Shaping a minibinder for pyridoxine/pyridoxamine 5'-phosphate oxidase

The binder covers a strand edge and the surrounding helices and loops of pyridoxine/pyridoxamine 5'-phosphate oxidase from Frankia alni. It has 74 residues, and its third strand pairs with that edge through backbone hydrogen bonds. All structures and binding outcomes here are computed, not measured.

Target sequence: MASNPPSAASPRRTAVSPGADRPDGPDPAGQRQSYHAGRLEPEQLATTWVEQFARWFADASTAGAGVPEANAAVFATASADGRPSARTVLLKGFDHRGFVIYTNYTSRKGRESAENPFGSLVFPWYTLERQVVAIGAVERVSRTETEQYFASRPRGSQLGAWASHQSQIIESRDVLDARAAELAARWPAGTPVPTPPFWGGLRLVPDTVEFWQGRTNRLHDRLRYRRVCTADRWAVERLSP

Starting binder: DDDDSFFSRFFGLDSDSDDDVLSEDEIRRIYKGVKRVRKYVFDNGRHTNYLSELIYPTDDGKEYSYYLFQRRAR

Computed backbone of the complex, before any changes:
């Protein structure tokens, strides 16, 4: 039997039903409803934003959703003087600590995150009339966790990470060919490719995670989890449309 | 001109977009301390998306989940 994500519902034990522990709680497969119905009420939200995000991510990932890449998001950063930039990134993981992407730390998002460690992610699931916005601090993922993820990648991706450090060079075709040959010779097939020191994870540590749901009557729901103090405690708030 | 946008497209056009979908044993070897893995599989006609829930125990007898995304082109 396939395990399901833990249910967030506290009163699972009310009116004791035989088989009450069926995997139908916040399980995305068992909660196939609301994005099409166009409503989001505070009482329907999962206890944690992580579970709520996992539910919506699963909805966006289904064949009928029409969302080509559910894990694609716009990541906004800013320089030390506050000049913003943004680009599409691919979410690679998430948990209660935040949302994780992997990148070359010398890229613009890497440099801006170091200069001004604050950012936002926008998941634009517009075919479902949905959006998720997370705002908060940006930190580097530990080298241990980065190396774990790097080891999980196909070898071509691993070598590509090394090659991306060179993308800032004005290149001729000969220089590119020479660099590719050098990388292939440095780590021939059958030998492990080490994690580049300039490559790793960035984690957006949210202070807020907002769930936006369009409605058929054109009034939309905006429900936000907001971190209370520095603890892993969250208040749920409804925002004006 | 953003290197990350180019890298993302590069990643999606070749072997970078074809993740080696990890077995539970491979996940346990790479992600030390994982108690259980639960996989959710979604096929959108172009890619098979895998959301792997890596379940870690905590000292207080509870569990927490890290969600890992993987994708394989069809």
């Amino acid at each position: 039997m396939a395990s399901n994500p833990p249910s967030a519902a506290s009163p699972r034990r009310t009116a004791v039903s035989p088989g009450a522990d069926r995997p139908d709680g916040p399980d995305p497969a068992g909660q196939r409803q609301s994005y099409h119905a166009g409503r989001l009420e505070p009482e329907q939200l999962a206890t944690t934003w992580v579970e709520q995000f996992a539910r919506w991510f699963a909805d966006a990932s289904t064949a009928g959703a029409g969302v080509p890449e559910a894990n694609a998001a716009v990541f906004a950063t800013a320089s030390a003087d506050g000049r913003p930039s943004a680009r599409t990134v691919l979410l690679k993981g998430f948990d209660h600590r935040g949302f994780v992407i992997y990148t070359n730390y010398t890229s613009r998002k890497g440099r801006e995150s170091a200069e001004n460690p604050f950012g936002s992610l926008v998941f634009p699931w517009y075919t479902l009339e949905r959006q998720v916005v997370a705002i908060g601090a940006v930190e580097r993922v530990s080298r241990t966790e980065t190396e774990q993820y790097f080891a999980s990648r196909p070898r071509g991706s691993q070598l590509g990470a090394w090659a991306s450090h060179q993308s800032q060079i004005i290149e001729s075709r000969d220089v590119l060919d020479a660099r590719a040959a050098e990388l292939a010779a440095r780590w021939p097939a059958g030998t492990p490719v080490p994690t580049p020191p300039f490559w790793g994870g960035l984690r957006l540590v949210p202070d807020t995670v907002e769930f936006w749901q369009g409605r058929t009557n054109r009034l939309h729901d905006r429900l936000r989890y907001r971190r209370v103090c520095t603890a892993d405690r969250w208040a749920v708030e409804r925002l004006s449309p | 001109d953003d290197d990350d946008s180019f890298f993302s497209r590069f990643f999606g056009l070749d072997s970078d977009s074809d993740d080696d979908v990890l077995s539970e044993d491979e996940i346990r070897r790479i992600y030390k301390g994982v108690k259980r893995v639960r996989k959710y599989v979604f096929d959108n006609g172009r890619h098979t998306n895998y959301l792997s829930e890596l379940i870690y125990p905590t000292d207080d007898g509870k569990e927490y989940s890290y969600y890992l995304f993987q994708r394989r082109a069809r």

Substitutions are always in the binder, and each step is compared with the parent sequence, the best design so far.

What does R36Y+F69S do to the predicted strength of the complex? Arg36 has no stable target contact, while Phe69, in the third strand, rests against target Phe57, Asn71 and Lys92. The pair weakens it. Ser69 keeps the backbone hydrogen bond to target Lys92 but loses the other partners, and Tyr36 reaches target Ser7. The missing ring is a plausible cause, though neither substitution is tested alone.

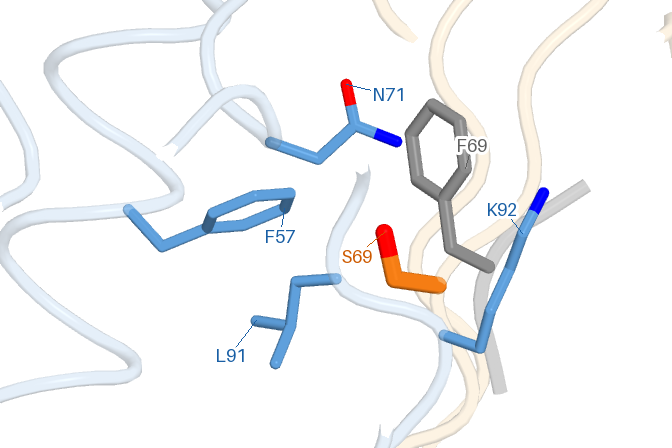
F69S, with the old side chain gray, the new one orange, and target Phe57, Asn71 and Lys92 blue. These views use one predicted model apiece and draw its polar contacts as dashes; the text follows the consensus of the predictions, so the two can differ.

How does Y40S, at a first-strand position with no lasting target contact, change predicted affinity? It raises it, and Y40S joins the parent sequence. Ser40 also lacks a steady partner, but the pose shifts: binder Phe42 gains target Thr62, and binder Arg71 hydrogen-bonds to target Asn71. The benefit appears indirect.

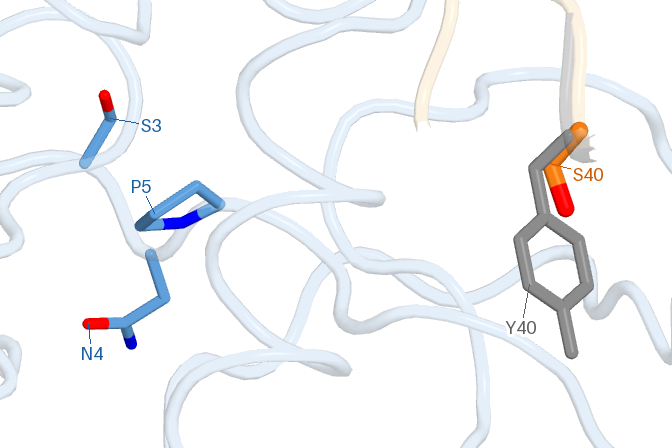
Y40S, with target Ser3, Asn4 and Pro5.

Up, down or flat: where does modelled binding go with I30L, at a second-helix residue touching target Gln148? Flat, so the parent stays. Leu30 meets target Ser152, and its backbone hydrogen-bonds to Gln148. These similar hydrophobic side chains seem to serve about equally well.

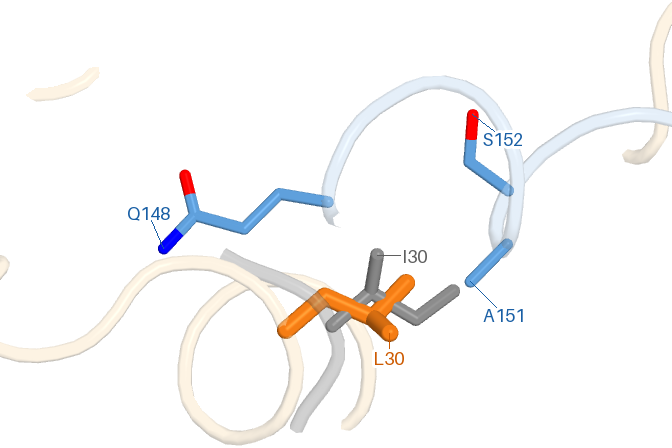
I30L, with target Gln148, Ala151 and Ser152.

What does D2W do to the complex, given that Asp2 only grazes target Ser107 and Lys109? Nothing notable is predicted, and it is not kept. Trp2 lies against target Gly160 in a shifted pose, where gains at the binder's tip may offset losses along its first helix.

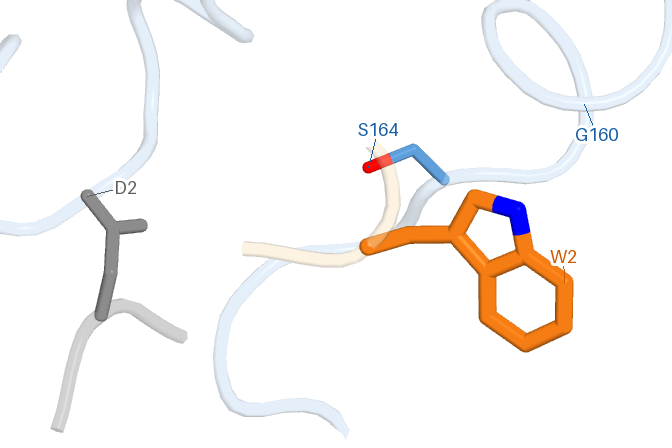
D2W, with the old binder overlaid on the new pose, beside target Gly160 and Ser164.

Binder Gly12 has no regular partner, while Tyr66 lies across target Gly93, Phe94 and Asp95. What does G12T+Y66L do to predicted affinity? It lowers it. Thr12 brushes target Gln166, and Leu66 retains only Asp95. A flat ring may cover this strand better than leucine, but losing the flexible loop glycine could also matter.

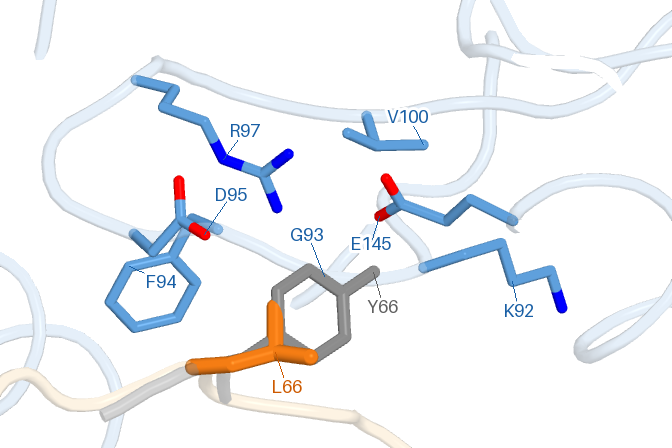
Y66L, with target Gly93, Phe94, Asp95 and their neighbours.

Is computed binding up, down or flat with L13F, at a loop residue that skims target Ser157 and Gly160? Flat, and the parent is unchanged. Phe13 settles against target Gly156, Leu159, Gly160 and Ala180, so broader contact does not guarantee a better prediction.

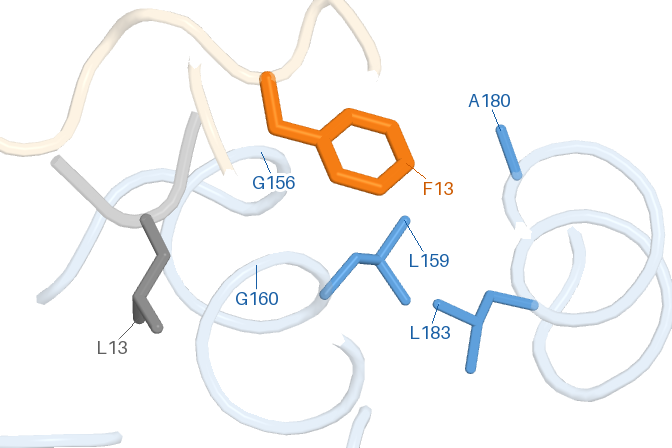
L13F, with the old binder overlaid on the new pose, beside target Gly156, Leu159, Gly160 and Ala180.

What does L13F+F42L do to the modelled complex, combining that loop substitution with a change to the ring against target Ala58, Ser61 and Thr62? It weakens it. Phe13 touches target Gly156 and Ala180, while Leu42 no longer reaches Thr62. Since L13F alone is neutral, F42L is the likely cause, perhaps because leucine covers less of this surface.

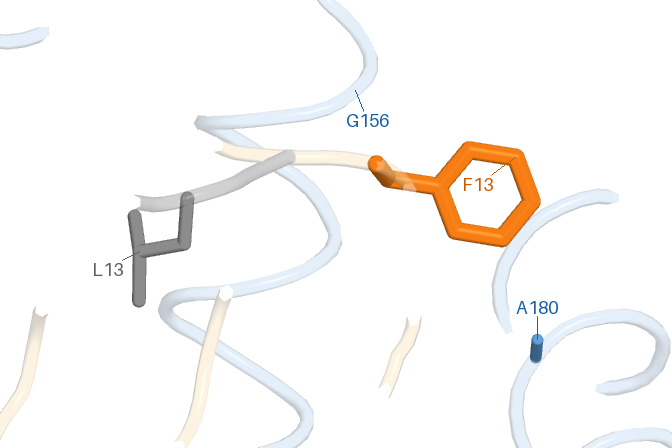
L13F, with the old binder overlaid on the new pose, beside target Gly156 and Ala180.

Binder Asp4 lightly touches target Thr103, and binder Leu51 sits against target Phe57. How does D4Y+L51Y change expected affinity? It lowers it. Tyr4 hydrogen-bonds to target Glu69 and contacts Thr88, Val89 and Leu90, while Tyr51 adds target Ala58. However, the pose moves, and binder Asp19 loses its salt bridge to target Arg153. Either larger side chain could be responsible.

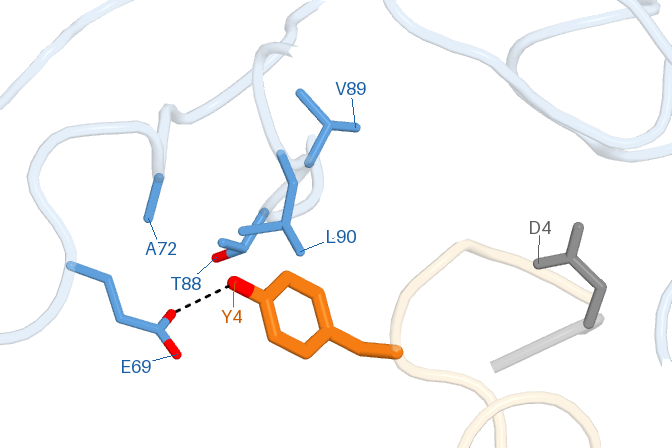
D4Y, with the old binder overlaid on the new pose, beside target Glu69, Thr88, Val89 and Leu90.

Up, down or flat: how does predicted binding respond to L68D, where the third strand meets target Tyr149? Far down, and the binder can no longer be placed reliably. A likely reason is the cost of burying a charge where leucine meets an aromatic ring; aspartate also tends to suit strands poorly.

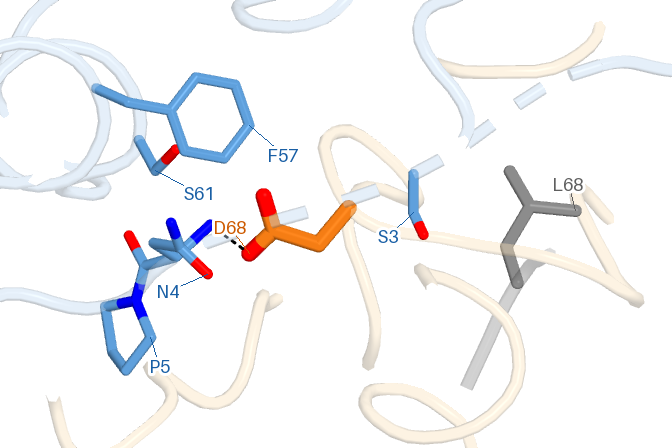
L68D, with the old binder overlaid on the new pose and target residues including Phe57 and Ser61.

What does R28K, at a second-helix position without a persistent target contact, do to the modelled complex? It strengthens it slightly and enters the parent sequence. Lys28 finds no steady partner either, and binder Phe7 loses target Ser164, so the contacts do not explain the gain.

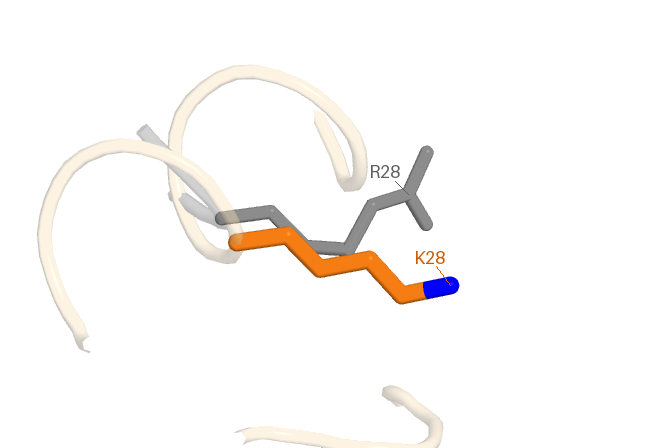
R28K, with no target residue near enough to draw.

Binder Tyr31 leans on target Gln148, while binder Lys62 has no consistent partner. What does Y31F+K62E do to predicted affinity? It raises it slightly, and both are carried forward. Phe31 contacts target Gln148, Tyr149 and Ser152, while Glu62 remains unengaged. Dropping the hydroxyl may let the ring fit this helix better, although the charge reversal could contribute.

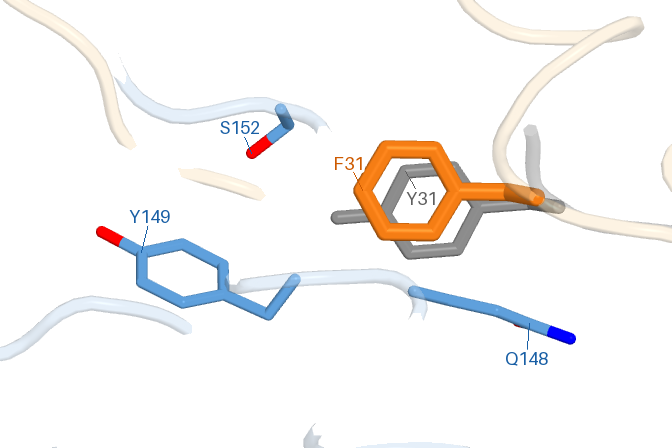
Y31F, with target Gln148, Tyr149 and Ser152.

Is computed binding up, down or flat with Y67I, which replaces a ring touching target Val50, Ala54 and Phe94? Flat, so tyrosine stays. Ile67 trades the first two partners for target Val16 but keeps its packing and backbone hydrogen bond with Phe94. Preserved strand pairing may explain the tolerance.

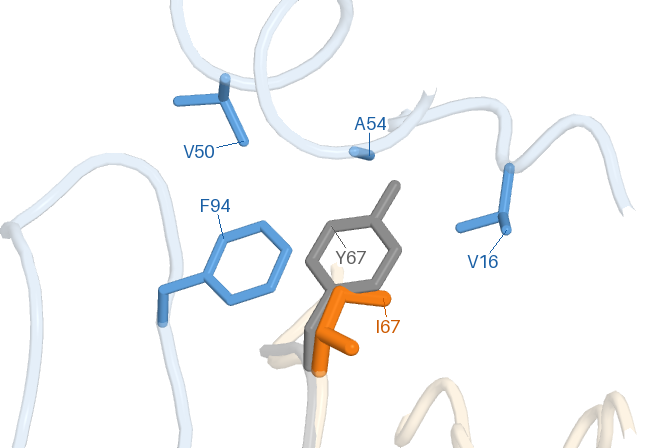
Y67I, with target Val16, Val50, Ala54 and Phe94.

Binder Phe11 covers target Gly160 and Ala163, and binder Asn44 hydrogen-bonds to the backbone of target Pro68. What does F11I+N44Y do to the predicted strength of the complex? It weakens it. Ile11 makes only glancing contacts, and Tyr44 exchanges the hydrogen bond for packing against target Ala63, Gly66, Val67 and Pro68. Either loss might account for the result.

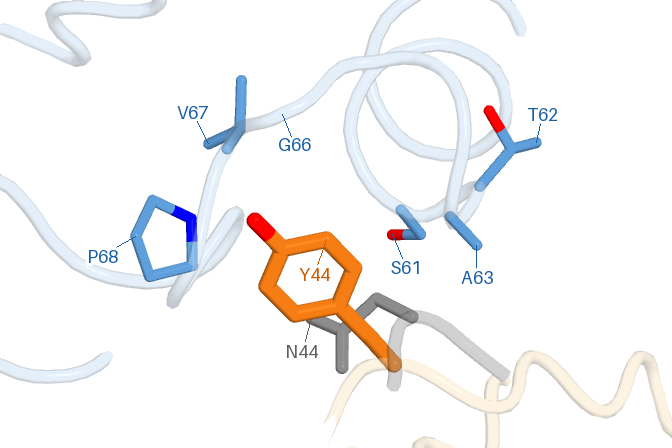
N44Y, with target Ala63, Gly66, Val67 and Pro68.

How does D18V, at a loop residue just touching target Arg153, Pro154 and Ser157, change expected affinity? It lowers it. Val18 grazes only Pro154, and the shifted pose takes binder Phe7 off target Ala163, Ser164 and Ser167. A negative charge near Arg153 may help position the loop.

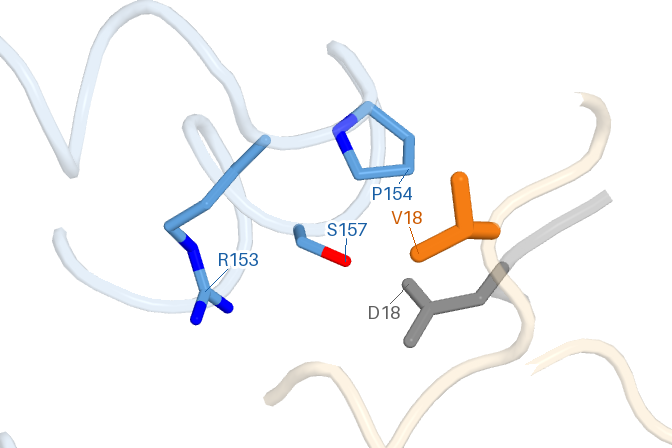
D18V, with target Arg153, Pro154 and Ser157.

The best design overall carries R28K+Y31F+Y40S+K62E. It is predicted to bind far better than the start, with moderate confidence in the modelled interface.

Final binder: DDDDSFFSRFFGLDSDSDDDVLSEDEIKRIFKGVKRVRKSVFDNGRHTNYLSELIYPTDDGEEYSYYLFQRRAR

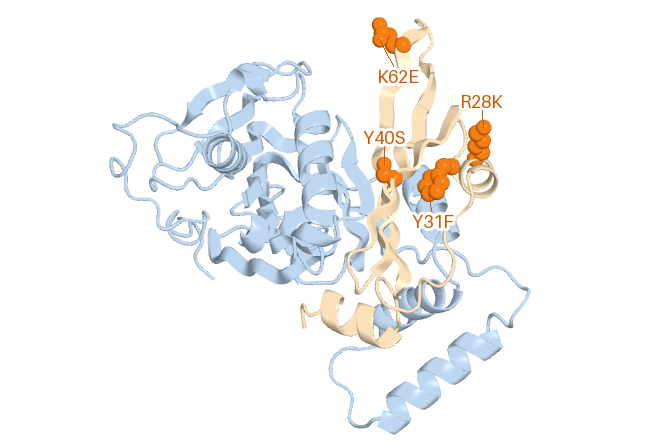
The final complex, with the target pale blue, the binder pale orange and the side chains that differ from the start as orange spheres.

For this target, the predictions favor a binder strand whose positions 67 and 69 pair with the backbone of target Phe94 and Lys92. The clearest side-chain preferences are hydrophobic Leu68 against target Tyr149 and aromatic Phe42 against target Ala58, Ser61 and Thr62. Paired substitutions suggest, less firmly, keeping rings at binder positions 11, 66 and 69, phenylalanine at 31 and a hydrogen-bond donor at 44.

At the binder's margins, the predictions favor a small serine at 40, aspartate at 18 and, slightly, lysine at 28, while positions 13, 30 and 67 tolerate the hydrophobic alternatives tried. They argue against burying a charge at 68, shrinking the ring at 42, or assuming that a bulkier side chain helps simply because it touches more of the target.